Mutating a minibinder against the acetoin utilization protein AcuA

The target was AcuA from Bacilli, with this sequence: MKIVSDPEEVFRHLKYNHFHPDLNRFREAHHQQQTLTQVMETEQAFMALAIVDSQIIGYTIILSPEEEERWIKLDFLKVLGVIEVAPTFRNRSIAKKLLHSIFTQQELEHYIIISLEYCWHWDLKLTNGDPYLYRNMLRKVLESARFVEYKTNDPDIKASEVNFLMARIGKAITSEQVSQFIRLAKYNK

The starting design was this 92-residue minibinder: MYDERLDRIERIEDPEERRRAYLDAFSKSPEEAGRILIYMMRDQLLYSEEEAERLINALFAGRTSERAEAIRRILLREARDYFEGKIPRGSI

Backbone model:
Amino acid sequence: MKIVSDPEEVFRHLKYNHFHPDLNRFREAHHQQQTLTQVMETEQAFMALAIVDSQIIGYTIILSPEEEERWIKLDFLKVLGVIEVAPTFRNRSIAKKLLHSIFTQQELEHYIIISLEYCWHWDLKLTNGDPYLYRNMLRKVLESARFVEYKTNDPDIKASEVNFLMARIGKAITSEQVSQFIRLAKYNK
Amino acid sequence: MYDERLDRIERIEDPEERRRAYLDAFSKSPEEAGRILIYMMRDQLLYSEEEAERLINALFAGRTSERAEAIRRILLREARDYFEGKIPRGSI
Repeated sequence: MKIVSDPEEVFRHLKYNHFHPDLNRFREAHHQQQTLTQVMETEQAFMALAIVDSQIIGYTIILSPEEEERWIKLDFLKVLGVIEVAPTFRNRSIAKKLLHSIFTQQELEHYIIISLEYCWHWDLKLTNGDPYLYRNMLRKVLESARFVEYKTNDPDIKASEVNFLMARIGKAITSEQVSQFIRLAKYNK
Repeated sequence: MYDERLDRIERIEDPEERRRAYLDAFSKSPEEAGRILIYMMRDQLLYSEEEAERLINALFAGRTSERAEAIRRILLREARDYFEGKIPRGSI
């Protein structure tokens, strides 16, 4: 298994390799691959890919907030959009490896990376229907990459007690930037 | 509980039958509607944003609590983002 996060390698594999067909949690794998490729071509985004036998079996992406999201208000924020691993390859180690690889990109140390996690996206079969166990598994994956939980009044996070906000503070982020982020997360101010 | 009903629907081999079962479950359960909508989108069993909007608005008709309004708004955004080809927020 190979993990890549260098932008040139990521573009090459997106162009010449296919997603595993079970990378389809949100839409058909081919269409998801096209969408991710377009995002990489049109904005400052970062990806890591997991590759087995010339097939992409997992990915994660870090991209800019949407214009309608409160997070756009601070230009040093980026969003961990999604981590997806094909079910037959799914384990906590692949998701951790993707995160560890993407954070070798030194540019990301200039940002706070937020993760907005919602239980309606989770495949609860992995935890026999238990969303709290799934939450704990996902939190550990994020914690391995220096994410820490933060409080928020975001209505999507508050829609379920198992939803959460975590963030990774880049090494170049100042104390004032952290204060701005905490106020934005907690109060939308 | 969650995994019994949705697990049975997920195992239905015929796509049209599975879609009808998901639609029936969706109409009866505001609490489960988010997961059902995601499963239908994953399986390509929702055919347009307009269809999704009709289903969501019908389910929440007359439901005016803060929680019901939050869930309705979330589902409308999920459907919009799906059909517009946007990258979802959140991990799997």

The site combined a helical patch around target W120 and H121, an acidic loop bearing E66, E68 and E69, and a strand running through G81 and I83. The binder's fifth helix lay across W120 and D156, and its C-terminal tail made backbone hydrogen bonds with the strand. All structures and outcomes here were computational predictions, not experimental measurements. Each mutant was built on, and compared with, the current lead, initially the starting design.

With M1→S + I71→M + I74→V + I92→A, the modelled interaction got much stronger. In the fifth helix, M71 reached target W120 and A159, where isoleucine had made no lasting contact, while V74 stayed against W120 and D156. At the tail's tip, A92 gave up target E84, kept its backbone pairing with I83 and added a backbone hydrogen bond to Y134. Position 1 stayed off the interface. Fuller coverage of W120 may have helped, though no mutation was isolated, and all four were carried forward in the new lead.

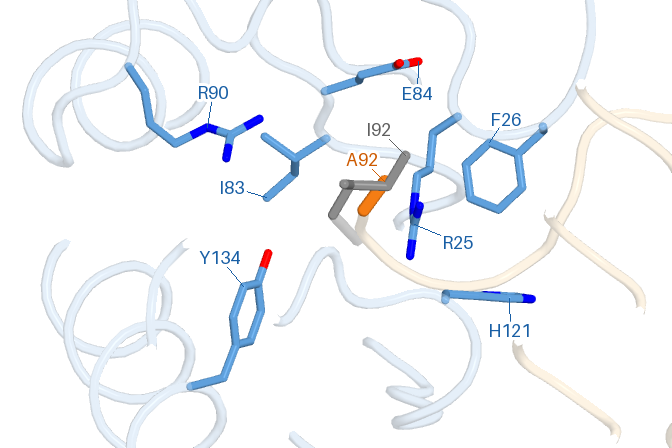
Binder I92→A near target R25, F26, I83, E84 and Y134, with the old side chain gray, the new one orange and target residues blue. Only one of the repeated predictions is pictured each time, with dashes for its possible hydrogen bonds; the text goes by what most predictions agree on, which may be fewer bonds.

R35→S + M71→I was predicted to bind much more weakly. In the third helix, R35 had hydrogen-bonded to the backbone of target C119 and leaned on L124; serine only grazed C119 and W120. I71 kept target A159 but lost W120. Both side chains were probably too short for this patch.

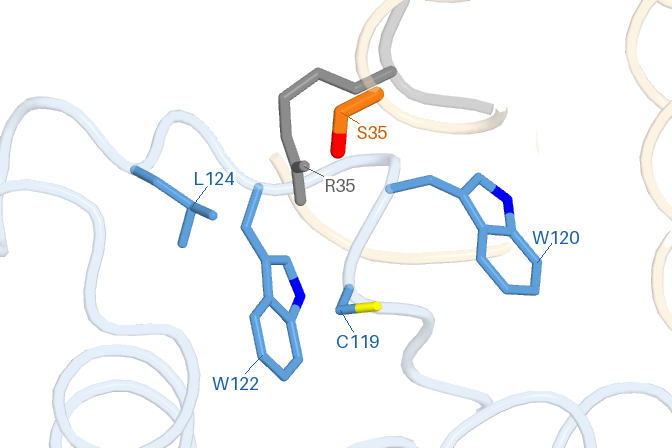
Binder R35→S beside target C119, W120, W122 and L124.

R35→K + R89→M scored below the lead. Lysine kept the charge at 35 but lost the bond to target C119. In the tail, M89 still touched target V79 but gave up arginine's salt bridge with E66, hydrogen bond to the S64 backbone and contact with L63. Either set of losses could have mattered.

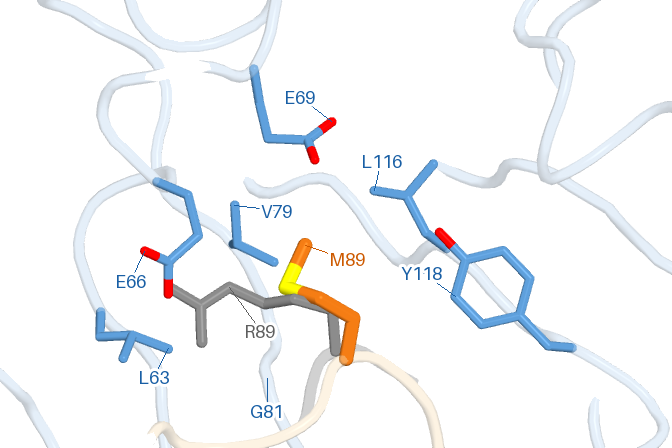
Binder R89→M among target L63, E66, E69 and V79.

K86→E + S91→I was computed to be unfavorable. The tail's K86 had formed a salt bridge with target E66, and glutamate put like charges together instead. I91 found target F26, V82 and H121 and paired with the strand backbone, but lost serine's hydrogen bonds to E117. The new hydrophobic contacts apparently did not repay the polar ones.

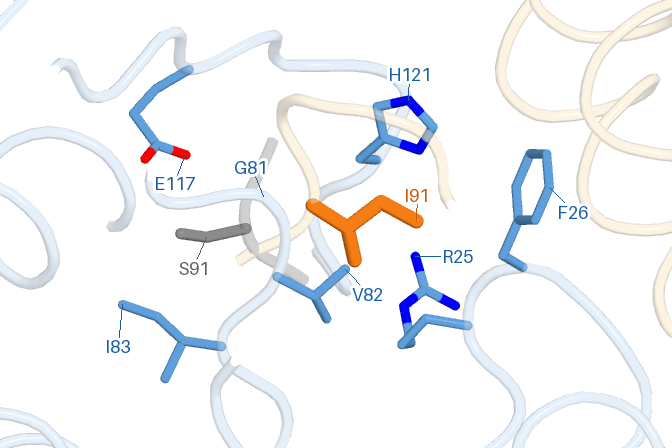
Binder S91→I with target F26, V82, I83, E117 and H121.

Y39→V + M41→I + M71→Y + G85→M was predicted to weaken binding sharply. Binder positions 39, 41 and 85 had only skimmed the target, and their replacements gained no firm contact. Y71 touched target W120 and A159, just as methionine had. The contacts did not explain so large a drop.

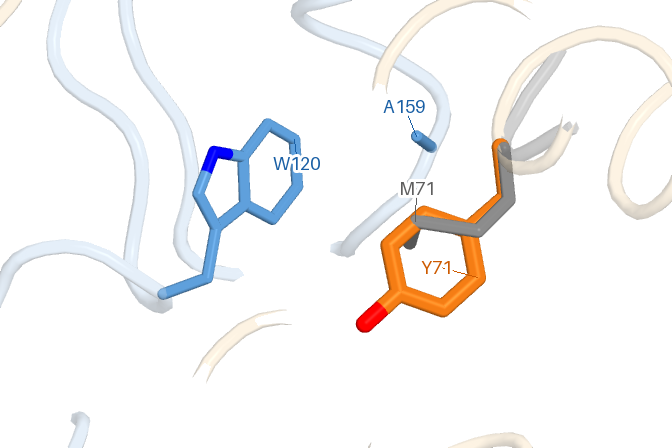
Binder M71→Y against target W120 and A159.

The modelled interaction also got weaker with L55→R + R67→E + A70→L + K86→R. R86 added a salt bridge to target E68 alongside that with E66, and position 55 stayed away from the target. In the fifth helix, however, E67 lost arginine's contact with target A159 and its bond to the K158 backbone, and L70 kept P155 but lost A159. Those losses may have outweighed the added ion pair.

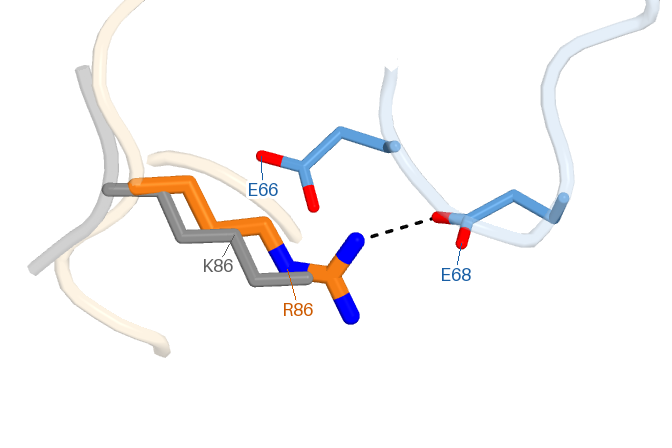
Binder K86→R facing target E66 and E68.

R35→H + R89→I scored about level with the lead and was not kept. H35 preserved the bond to target C119 and lay against W120 and L124. I89 exchanged arginine's links to target L63, S64 and E66 for contact with L116, while keeping V79. So neither arginine seemed indispensable, although a gain at one position could have masked a loss at the other.

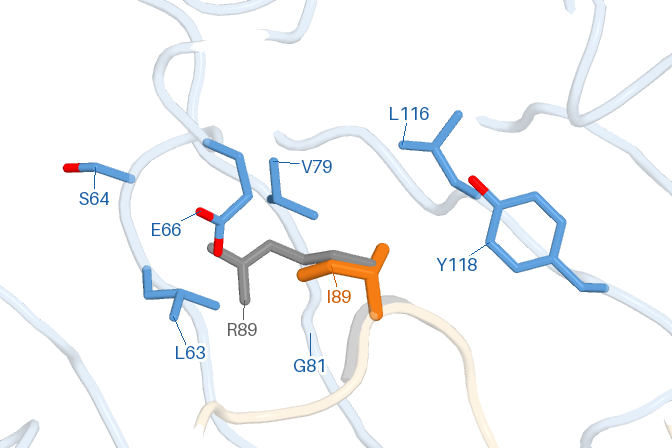
Binder R89→I among target L63, S64, E66, V79 and L116.

E10→D + V74→L + E78→L + K86→E scored far below the lead. No reliable bound arrangement emerged, so new contacts could not be read. In the lead, E10 had paired with target K125, V74 had rested on W120 and D156, E78 had hydrogen-bonded to W120 and H121, and K86 had paired with E66. Disturbing so many anchors together plausibly left the binder poorly seated.

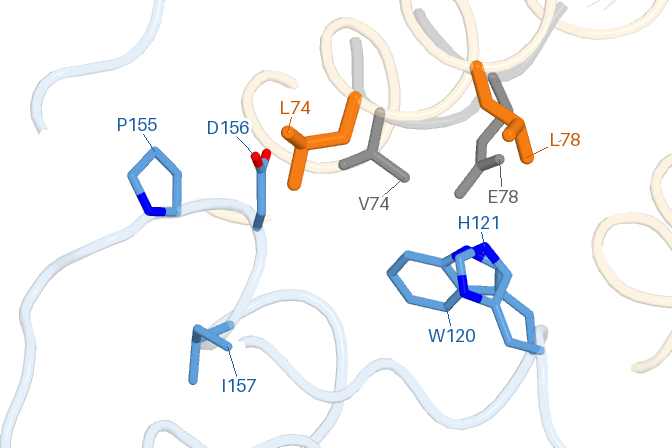
Binder V74→L + E78→L, laid onto the lead's pose, near target W120, H121 and D156.

I38→Y + G90→S was predicted to bind more weakly. In the third helix, Y38 kept target H121 and added F26 and a hydrogen bond to R25. S90 gained target Y118 and a hydrogen bond to H121, but lost glycine's backbone pairing with G81. That pairing may have needed glycine's small size and flexibility.

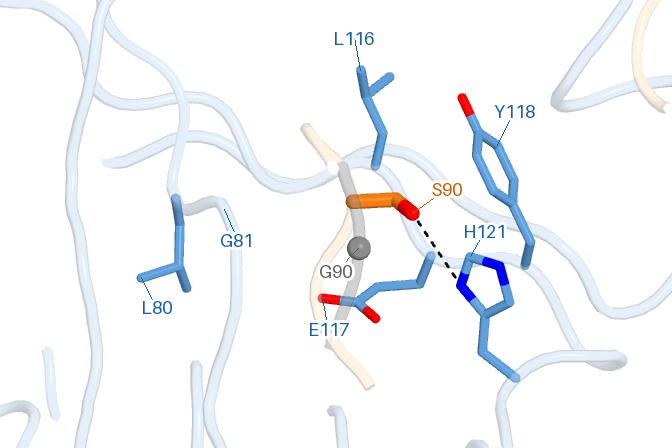
Binder G90→S near target G81, Y118 and H121.

For D3→L + R42→N, the computed effect was strongly unfavorable. In the first helix, L3 touched target N128 and G129 but could not make aspartate's hydrogen bond to the G129 backbone. In the third, N42 removed a positive charge near target R25 and bonded to the backbone of N24 and R25. That looked like a reasonable trade, and the size of the drop remained unexplained.

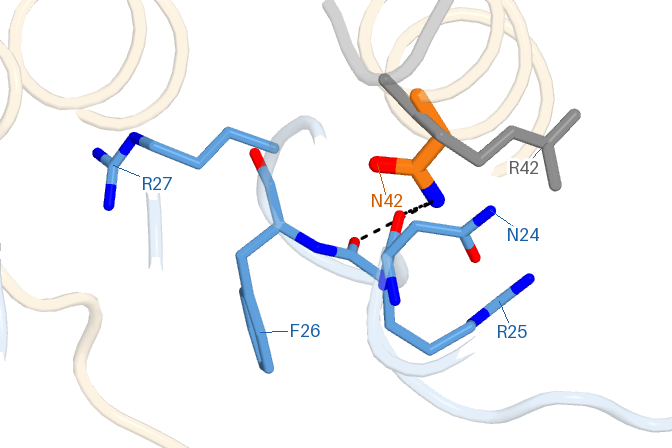
Binder R42→N beside target N24, R25 and F26.

V74→L + R77→K + K86→Y + R89→Y was predicted to weaken binding. L74 kept valine's partners, while K77 switched its salt bridge from target D156 to E66. Y86 and Y89 both lost their ion pairs with target E66, though Y89 hydrogen-bonded to E69 and the E66 backbone. Less positive charge facing this acidic region was a possible cause.

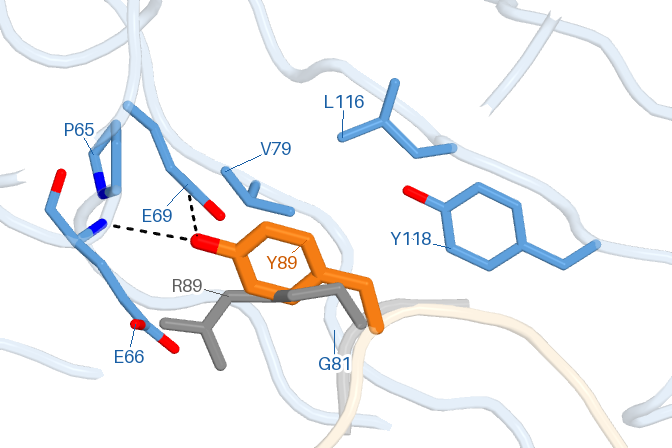
Binder R89→Y among target E66, E69, V79 and L116.

D3→E + Y82→H was predicted to bind more tightly. The longer E3 traded a hydrogen bond to target G129 for close contact with L124 and G129. At the end of the fifth helix, Y82 had only brushed target F26 and R27, whereas H82 made a backbone hydrogen bond to R27. Binder R35 also settled against W120, losing its bond to C119. Credit could not be divided, and both mutations entered the new lead.

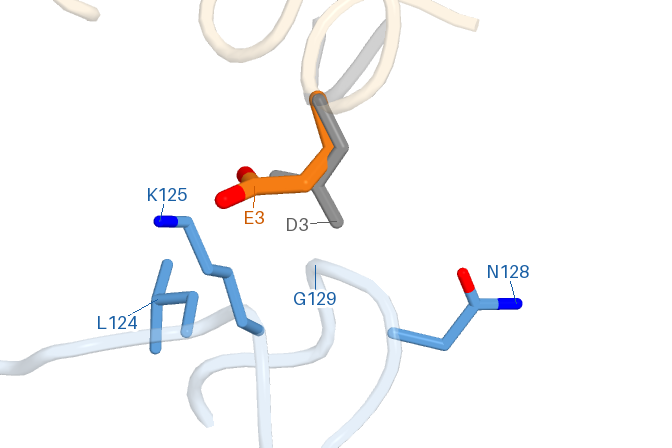
Binder D3→E near target L124, K125, N128 and G129.

I87→F + P88→I made the modelled interaction much weaker. F87 kept the hydrophobic patch of target T35, L36 and V39 and extended to I61, L63, G81 and V82, while I88 added H121 to proline's contact with F26. Yet binder A92 lost its bond to Y134, and E3 lost L124. Extra bulk, or the loss of proline's rigidity, may have displaced the tail.

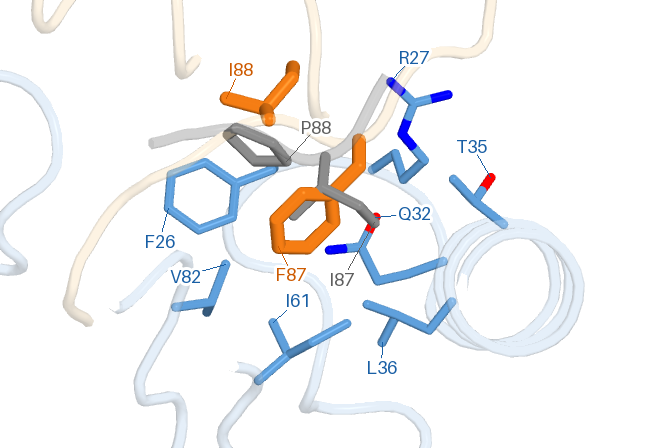
Binder I87→F + P88→I with target F26, T35, L36, I61 and V82.

M71→V + A92→I was computed to be unfavorable. V71 kept target A159 but fell short of W120, as isoleucine had. I92 retained its backbone bonds but left target R25 and F26 for I83 and L138. Losing W120 again suggested that length mattered at 71, though tyrosine had shown that reaching it was no guarantee.

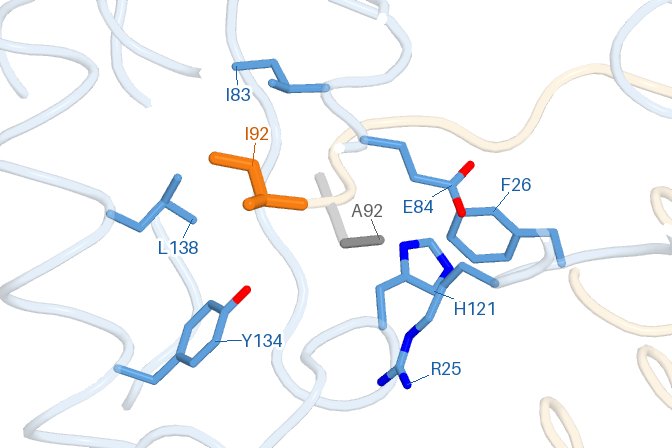
Binder A92→I among target R25, F26, I83, Y134 and L138.

E10→Q + E78→D was predicted to bind far more weakly. Q10 reduced the salt bridge with target K125 to a neutral hydrogen bond. D78 still bonded to target W120 and H121 but no longer lay against H121, and binder M71 lost A159. The charge at 10, the reach at 78, or both probably mattered.

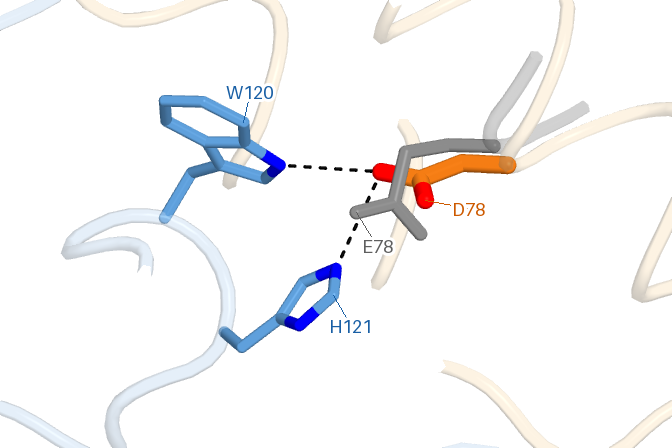
Binder E78→D beside target W120 and H121.

V74→R + E78→L also scored far below the lead. R74 gained salt bridges with target E69 and D156 and a hydrogen bond to Y118. L78, unable to form side-chain hydrogen bonds, lost those to W120 and H121, and binder A70 and M71 came away from A159. The new ion pairs seemed unable to compensate for a less well seated helix.

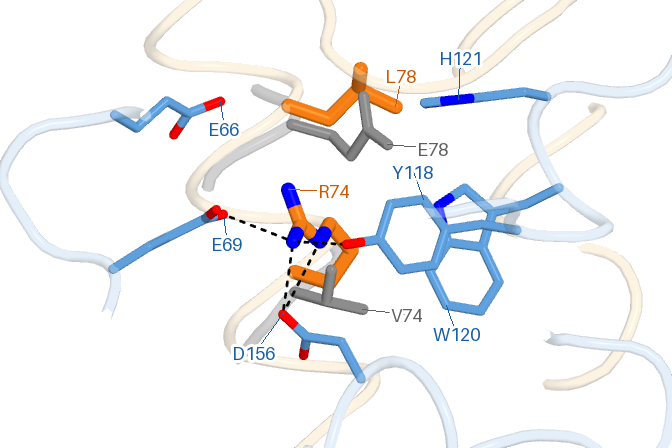
Binder V74→R + E78→L with target E69, Y118, W120, H121 and D156.

The modelled interaction got much weaker with E3→D + Y39→F + R67→E + H82→Y. D3 regained its bond to target G129 but lost L124, and Y82 touched R27 without the backbone bond. F39 remained marginal, and E67 again let go of target A159. Undoing the earlier gain at 3 and 82 probably contributed, as might placing an acid near target E161.

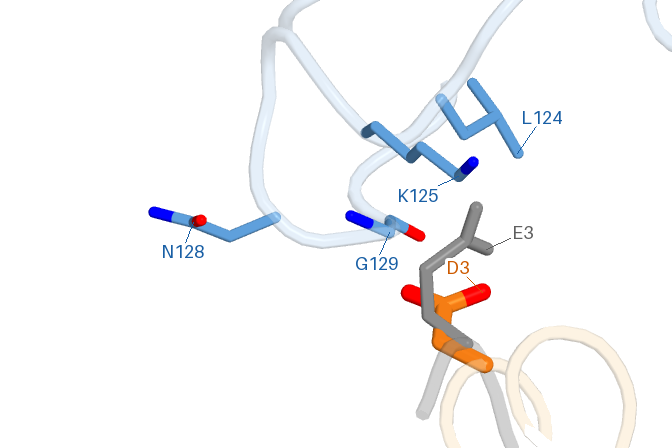
Binder E3→D near target L124, K125 and G129.

E3→I + R67→K + R73→H + E78→T was predicted to weaken binding greatly. I3 kept glutamate's partners, and H73 gained a hydrogen bond to target D156. K67 only grazed target A159 and E161, while T78 lost the bonds to W120 and H121. Every mutant that replaced E78 fared much worse, which implicated it, although it was never changed alone.

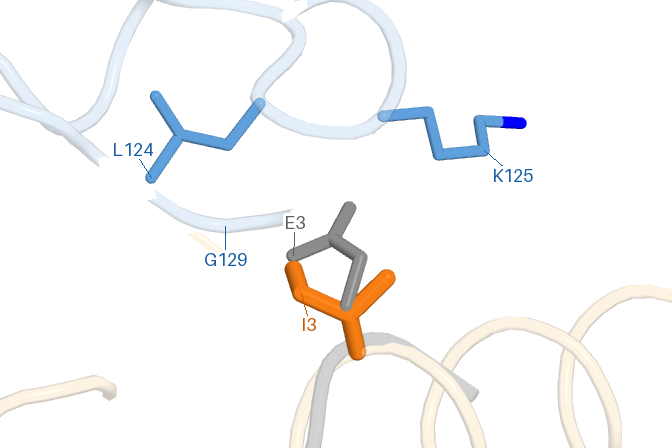
Binder E3→I near target L124, K125 and G129.

The best design carried M1→S + D3→E + I71→M + I74→V + Y82→H + I92→A and scored far above the start, with a confidently predicted interface. Its sequence was: SYEERLDRIERIEDPEERRRAYLDAFSKSPEEAGRILIYMMRDQLLYSEEEAERLINALFAGRTSERAEAMRRVLLREARDHFEGKIPRGSA

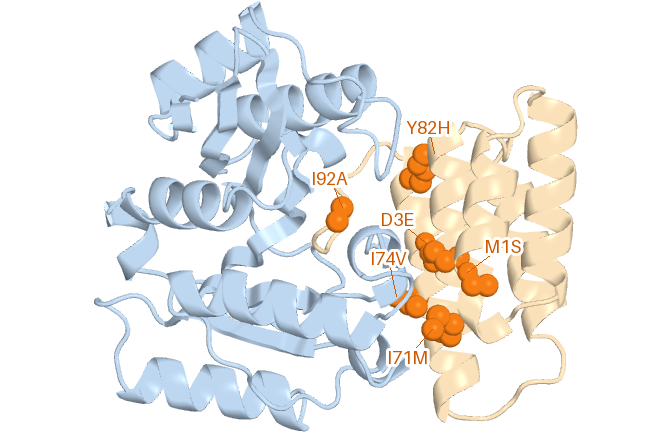
The whole final complex, with the target pale blue, the binder pale orange and side chains that differ from the start as orange spheres.

Because mutations always came in groups, the lessons were inferences. Around target W120 and H121, the predictions favored glutamate at binder 78 for its hydrogen bonds and reach, flexible methionine at 71, compact valine at 74, and arginine or perhaps histidine at 35. They favored small A70 and long R67 against target A159, R77 opposite D156, E10 opposite K125, and E3 together with H82.

In the tail, the predictions favored I87 on the hydrophobic patch, P88 against target F26, and the small residues G90, S91 and A92 along the strand. Basic K86 and R89 suited the acidic loop, though isoleucine at 89 was tolerated alongside H35. The changes to avoid were replacing E78, shortening 71, putting acids at 67 or 86, and enlarging the tail's side chains, where added contacts repeatedly came with weaker predicted binding.